Student: The target is L-rhamnose mutarotase: MIRKAFVMAVNPDAHAEYQRRHTPIWPELESVLKAHGAHHYSIFLDETRNLLFGVVEIESEERWNAVAQTAECQRWWQHMADVMPSHPDNSPVSQALREVFYLE

The starting antibody Fv is: VH: EVQLVQSGAEVKKPGESLKISCKGSGYTFTINMIGWVRQMPGKGLEWMGIIAINNSKTRYSPSFQGQVTISADKSITTAYLQWSSLKASDTAMYYCARLDRNHGYDYWGQGTLVTVSS VL: DIVMTQTPLSSPVTLGQPASISCRSSQSDLEYGRITTLSWLQQRPGQPPRLLIYDTYDRASGVPDRFSGSGAGTDFTLKISRVEAEDVGVYYCMQDVNHLVTFGGGTKVEIK

The predicted pose of the binder on its target:
Amino acid sequence: MIRKAFVMAVNPDAHAEYQRRHTPIWPELESVLKAHGAHHYSIFLDETRNLLFGVVEIESEERWNAVAQTAECQRWWQHMADVMPSHPDNSPVSQALREVFYLE
Amino acid sequence: EVQLVQSGAEVKKPGESLKISCKGSGYTFTINMIGWVRQMPGKGLEWMGIIAINNSKTRYSPSFQGQVTISADKSITTAYLQWSSLKASDTAMYYCARLDRNHGYDYWGQGTLVTVSS
Amino acid sequence: DIVMTQTPLSSPVTLGQPASISCRSSQSDLEYGRITTLSWLQQRPGQPPRLLIYDTYDRASGVPDRFSGSGAGTDFTLKISRVEAEDVGVYYCMQDVNHLVTFGGGTKVEIK
């Protein structure tokens, strides 16, 4: 298992709406994430800085990267684009984080 | 194996139109974005803008908004940079680069030299 | 607009000695919901740019381990632990902030 962490942003007036859309996420997206080997996926909100911190365990980089190519993920990105900064293809603007500590 | 191959050098006069190309191969062209970068003679790099191939949406640097048009034809895996009316100040090397969401601007074209002179 | 300031403008280095290149952003990368990616490019004489480092720390495929990136906030550094003849060229930092890309002015590395 590979651990991934990343930071994204959310629009200042969209915190509650971001949370509402993940309570729950679309069943089709949940299925795609699980089928591509994603586990223990959490997203944490820093309300003061409008930052979102994601942590996920993945089975492989290849399968994780393939999620982006699915129609389900692309529809989800389109759905989320009005509440967060995103690229022209609707993917979230994000930065990978480096793991500096892990305890089993 | 990923390659971006750009069209050849151009010599043009002020006021002429021009469209240069960037053809991608070795990957699924529609899953990435293509950015364009200018390098004036003896100068540094300037980001011009980007296109998302899957939906044709563009974003331009404020310095280049309205100055150029970025487009793509996904059926032939090609992105374009276009001027409707060239100026002498457009003389530069132009690069395309692939933006990969995981690895950044990881592959660059060989460049297209555009010379605009009377 | 973000300004990326690179220092030095020129870095003459003896073969086998280290080189260090700095890049300073006019804005912090984690303030007010701003997401910043910082990359380093190499441009050898007569060649297109080549990605060396992405996400501040990560070497691109095929980049030797003598290249390393570091930094946080407004201050970022590219280090070459032992300069080789093939490392001659101009190095650029590149920052992407919420869909807007800015380059530093470049640092020329040359052998003295």

Where do they meet?

Tutor: With each chain numbered sequentially, heavy-chain loops cover the target's His87–Pro88–Asp89 loop and reach its helical residues Asn65, Gln69 and Trp77. Light-chain CDR-L1 lies against target strands around Val7 and Gln95. All structures and outcomes here are computed predictions, with no laboratory measurement behind them.

Student: What does light-chain leucine 30 to valine do?

Tutor: The leucine only grazes target Val7, Leu51 and Gln95. The variant ranks about level with the start, which remains our template, the best design so far. Valine makes no lasting contact, but there was apparently little to lose.

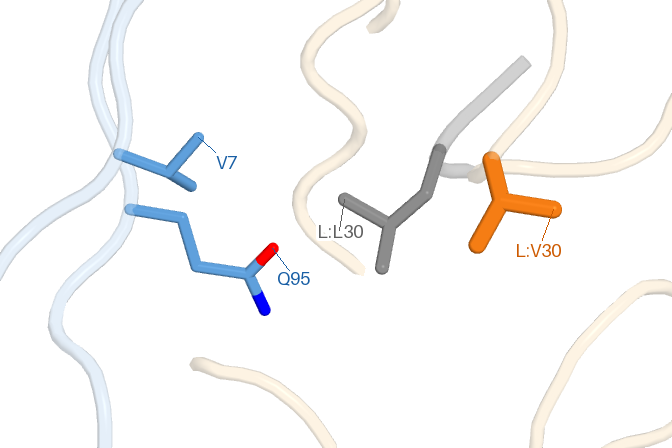
Light-chain leucine 30 (gray) to valine (orange), with target Val7 and Gln95 (blue). Only one of the repeated predictions is pictured each time, with dashes for its possible hydrogen bonds; the description keeps to bonds found in a majority of the models.

Student: And light-chain tyrosine 57 to phenylalanine?

Tutor: This CDR-L2 tyrosine brushes target Arg98. The predicted effect is neutral, so tyrosine stays. Phenylalanine has no steady partner, suggesting the hydroxyl and its faint contact matter little.

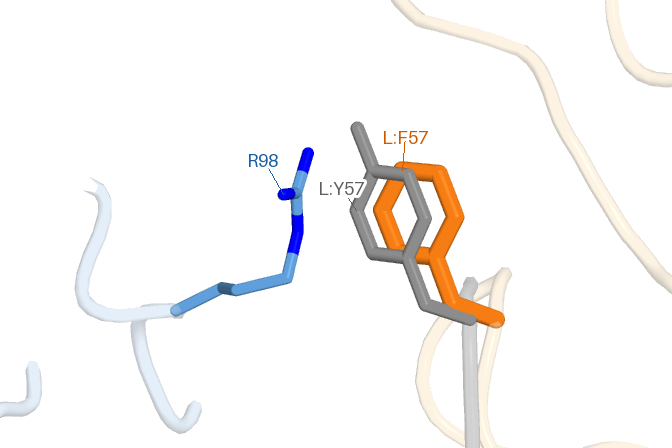
Light-chain tyrosine 57 to phenylalanine, with target Arg98.

Student: Light-chain tyrosine 32 to tryptophan?

Tutor: The tyrosine lightly touches target Arg49. The ranking hardly moves, and the template stands. The larger ring rests against Arg49, perhaps offset by contacts lost elsewhere with target Ala9 and His87.

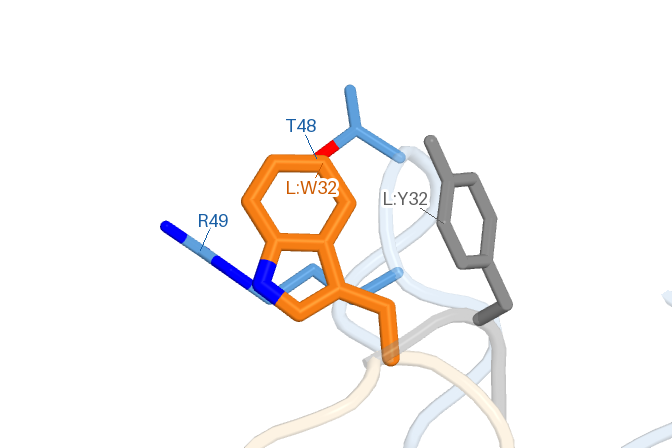
Light-chain tyrosine 32 to tryptophan, with target Thr48 and Arg49.

Student: Heavy-chain leucine 99 to phenylalanine?

Tutor: This CDR-H3 leucine has no consistent target contact. The modelled interface improves, making this variant the template. Phenylalanine reaches target His87, and packing between the rings probably outweighs a lost salt bridge from heavy-chain Arg101 to target Asp89.

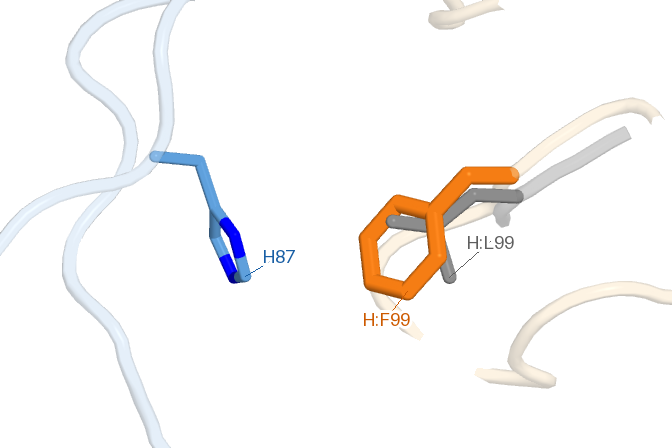
Heavy-chain leucine 99 to phenylalanine, with target His87.

Student: What about heavy-chain asparagine 54 to isoleucine with light-chain tyrosine 32 to aspartate?

Tutor: The asparagine, in CDR-H2, skims target Asp89, and the tyrosine skims Thr48 and Arg49. The pair ranks higher, and both edits are kept. Isoleucine packs against target Gln74, while aspartate only brushes Arg49, though their charges are complementary. Light-chain Asp29 now hydrogen-bonds to target Gln95, light-chain Leu30 settles against target Leu51, and the salt bridge returns. Either edit could be responsible.

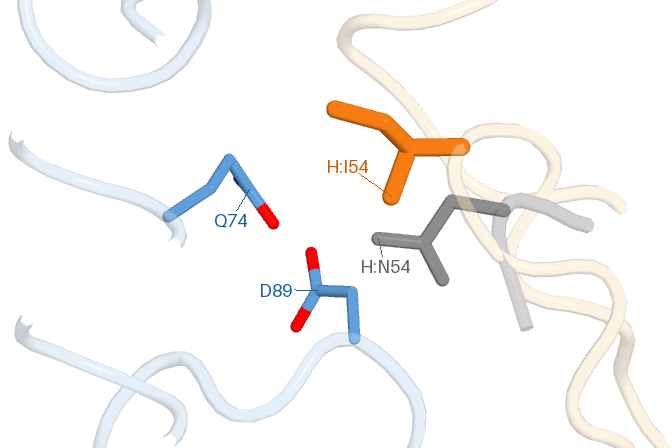
Heavy-chain asparagine 54 to isoleucine, with target Gln74 and Asp89.

Student: Heavy-chain isoleucine 54 to serine with light-chain glycine 33 to glutamate?

Tutor: The isoleucine meets target Gln74, and the glycine shares a backbone hydrogen bond with target Arg49. The predicted effect is negative, so neither is kept. Serine merely grazes target Asp89, glutamate bonds to target Asn50 instead, and light-chain Asp29 and Leu30 lose their contacts. Lost packing, a loop reshaped without its flexible glycine, or both may explain it.

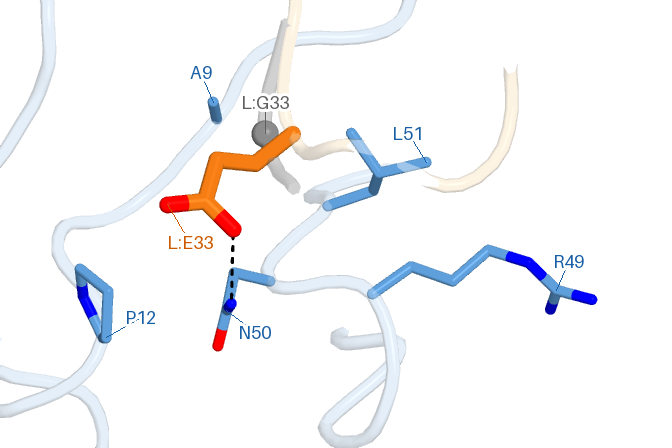
Light-chain glycine 33 to glutamate, with target Arg49, Asn50 and Leu51.

Student: Heavy-chain isoleucine 31 to valine with heavy-chain arginine 101 to glycine?

Tutor: The isoleucine touches target Gln69; the arginine lies against Trp77 and pairs with Asp89. This variant ranks lower and is dropped. Valine retains its contact while glycine makes none, so losing arginine is the likelier cause, though the pair cannot establish that.

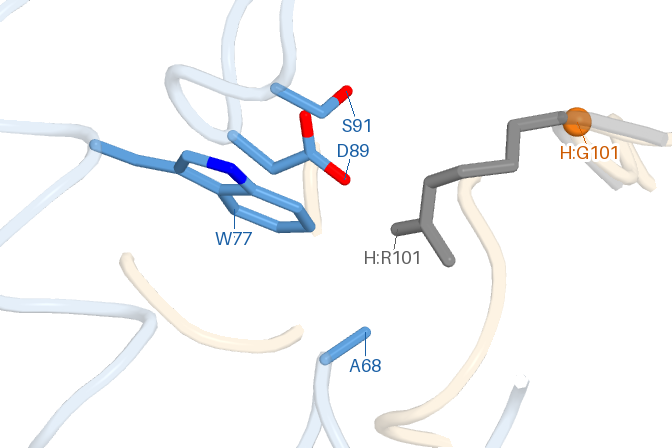
Heavy-chain arginine 101 to glycine, with target Trp77 and Asp89.

Student: Heavy-chain asparagine 55 to arginine with light-chain tyrosine 57 to tryptophan?

Tutor: The asparagine hydrogen-bonds to the target's Pro88 backbone, and the tyrosine just reaches Arg98. Together the edits are predicted to weaken binding and are discarded. Tryptophan leans on Arg98, but the new arginine only skims target Gln78 and Asn90. The added packing may not repay the lost hydrogen bond.

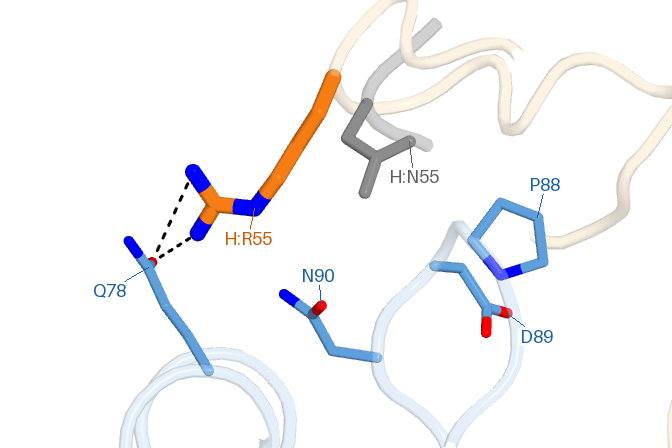
Heavy-chain asparagine 55 to arginine, with target Gln78, Pro88 and Asn90.

Student: Light-chain isoleucine 35 to valine?

Tutor: The isoleucine sits on the target's strands, against Val7 through Ala9 and Val93 through Gln95. The predicted effect is positive, and valine joins the template. It keeps the same partners, while light-chain His99 gains packing against target Ser86. A smaller branched side chain may seat more comfortably here.

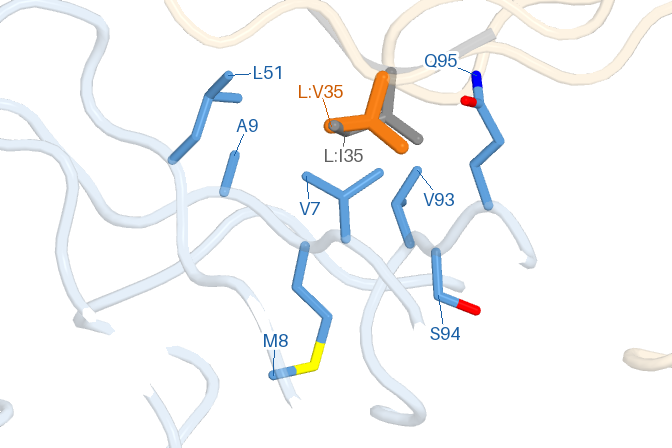
Light-chain isoleucine 35 to valine, with target Val7, Ala9, Val93 and Gln95.

Student: Light-chain threonine 36 to alanine with light-chain aspartate 96 to serine?

Tutor: The threonine's backbone bonds to target Gln95, and the aspartate, in CDR-L3, grazes target His87. The ranking is much the same, so the template stays. Serine has no steady contact, but alanine preserves the backbone bond, which probably explains the tolerance.

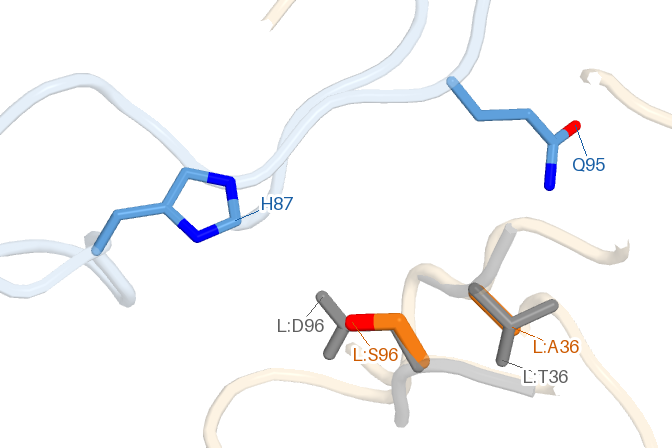
Light-chain threonine 36 to alanine and aspartate 96 to serine, with target His87 and Gln95.

Student: What does light-chain leucine 30 to valine do on this template?

Tutor: The leucine now packs against target Val7 and Leu51. The variant ranks far lower and is dropped. The shorter valine loses both contacts, and light-chain Asp29 loses its bond to target Gln95. An edit that was neutral earlier is costly, probably because leucine has since become part of the interface.

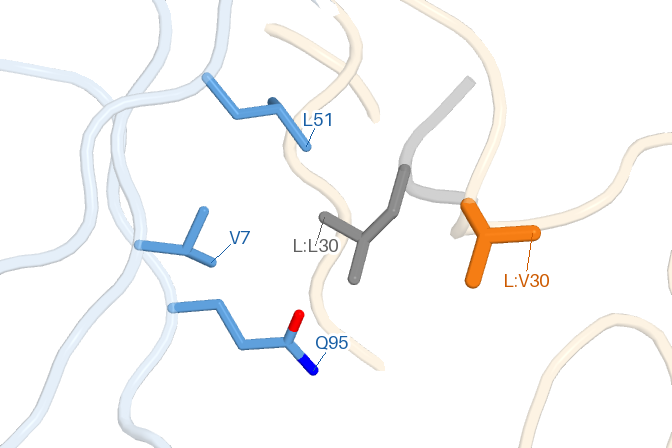
Light-chain leucine 30 to valine, with target Val7, Leu51 and Gln95.

Student: Heavy-chain isoleucine 31 to asparagine?

Tutor: This CDR-H1 isoleucine rests on target Gln69. Predicted binding is essentially unchanged, and isoleucine stays. Asparagine makes the same contact, so a hydrophobic side chain seems unnecessary.

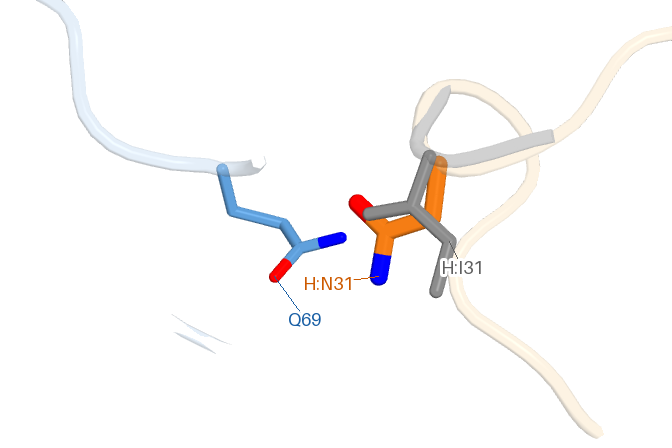
Heavy-chain isoleucine 31 to asparagine, with target Gln69.

Student: Light-chain threonine 36 to serine?

Tutor: The threonine holds target Gln95 through its backbone. The predicted effect is neutral, leaving the template as it is. Although light-chain His99 loses its contacts with target Ser86, serine keeps the Gln95 bond, again suggesting that the backbone does the work here.

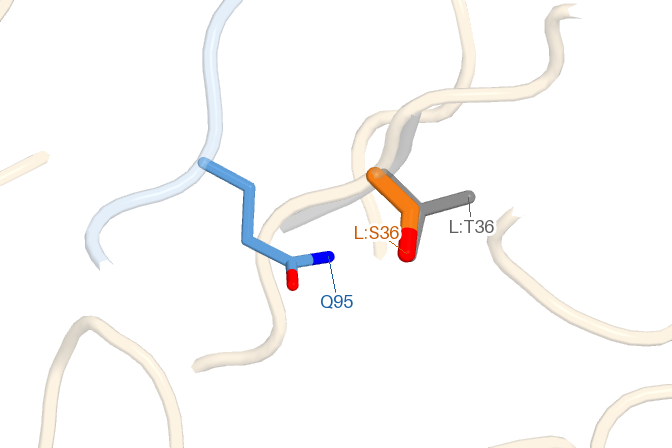
Light-chain threonine 36 to serine, with target Gln95.

Student: Heavy-chain arginine 101 to isoleucine?

Tutor: In this template the arginine lies against target Trp77 and Ser91. The modelled interface deteriorates sharply, so arginine stays. Isoleucine scarcely reaches those residues or Asp89, and light-chain His99 lets go of target Ser86. A short, branched side chain probably cannot replace a long, positively charged one beside an aromatic ring and an acid.

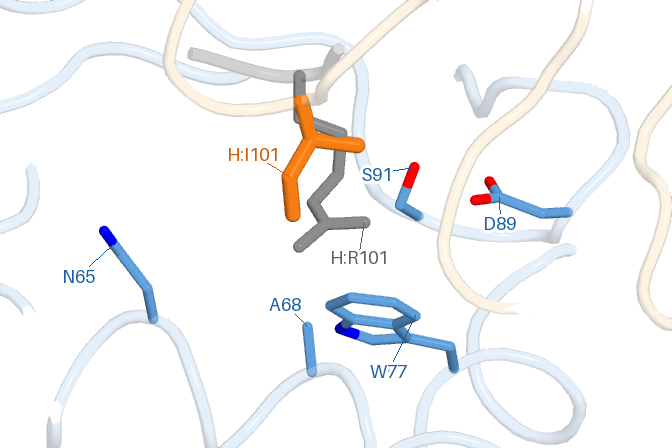
Heavy-chain arginine 101 to isoleucine, with target Trp77, Asp89 and Ser91.

Student: Heavy-chain methionine 33 to tyrosine?

Tutor: The methionine fits against target His87, Pro88 and Asp89. The predicted effect is strongly negative, and the edit is dropped. Tyrosine hydrogen-bonds to target Asp89 and Ser91, and other contacts appear, but the interface loses this position's Pro88 packing, heavy-chain Arg101's contact with target Trp77, and light-chain hydrogen bonds to target Gln95 and Ser86. The rigid ring may displace neighbours that flexible methionine accommodates.

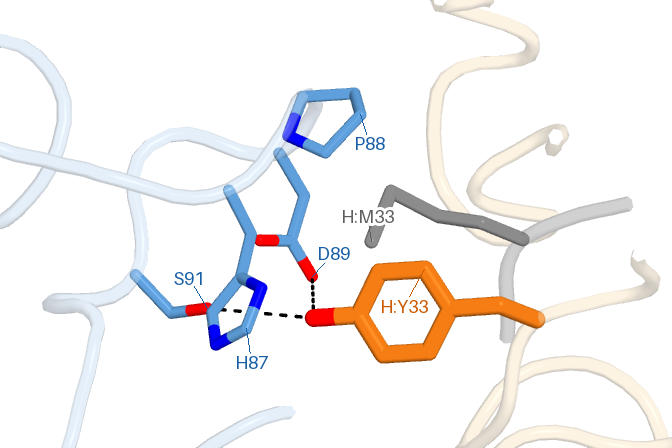
Heavy-chain methionine 33 to tyrosine, with target His87, Pro88, Asp89 and Ser91.

Student: Heavy-chain arginine 101 to asparagine?

Tutor: The arginine again starts against target Trp77 and Ser91. This variant ranks lower and is not kept. Asparagine hydrogen-bonds to Ser91 but misses Trp77. Like glycine and isoleucine, it seems to lack arginine's reach.

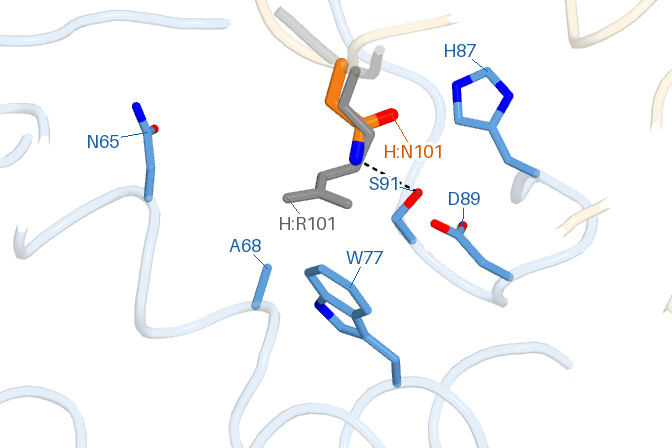
Heavy-chain arginine 101 to asparagine, with target Trp77 and Ser91.

Student: Which design ranks best overall?

Tutor: The one carrying heavy-chain Ile54 and Phe99 with light-chain Asp32 and Val35. It ranks far above the start, though its predicted interface is only moderately confident. Its sequence is: VH: EVQLVQSGAEVKKPGESLKISCKGSGYTFTINMIGWVRQMPGKGLEWMGIIAIINSKTRYSPSFQGQVTISADKSITTAYLQWSSLKASDTAMYYCARFDRNHGYDYWGQGTLVTVSS VL: DIVMTQTPLSSPVTLGQPASISCRSSQSDLEDGRVTTLSWLQQRPGQPPRLLIYDTYDRASGVPDRFSGSGAGTDFTLKISRVEAEDVGVYYCMQDVNHLVTFGGGTKVEIK

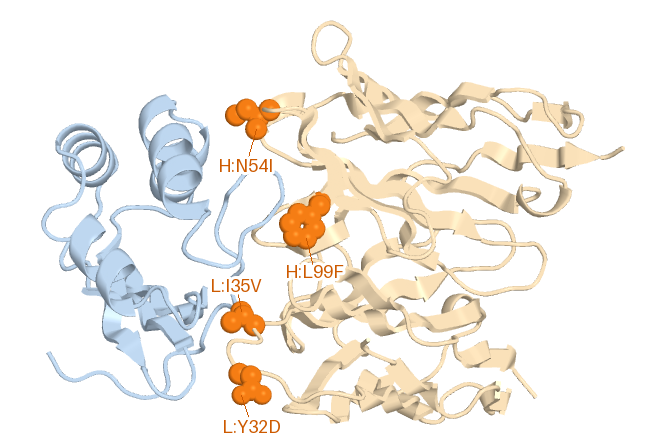
The final complex, with the target pale blue, the binder pale orange and side chains that differ from the start as orange spheres.

Student: So what does this target want from a binder?

Tutor: On the heavy chain, the predictions favor flexible Met33 and aromatic Phe99 against the target's His87 loop, and long Arg101 reaching target Trp77. Hydrophobic Ile54 and hydrogen-bonding Asn55 also look useful, though that evidence comes from paired edits.

On the light chain, they favor compact Val35 on the target's strands and Leu30, long enough to meet target Val7 and Leu51. Light-chain Asp32 and Gly33 are supported only by paired edits, while light-chain position 36 and heavy-chain position 31 tolerate some variety.

They argue against shortening heavy-chain Arg101, trimming light-chain Leu30 once it is engaged, or placing a bulky tyrosine at heavy-chain position 33, even when it brings new hydrogen bonds.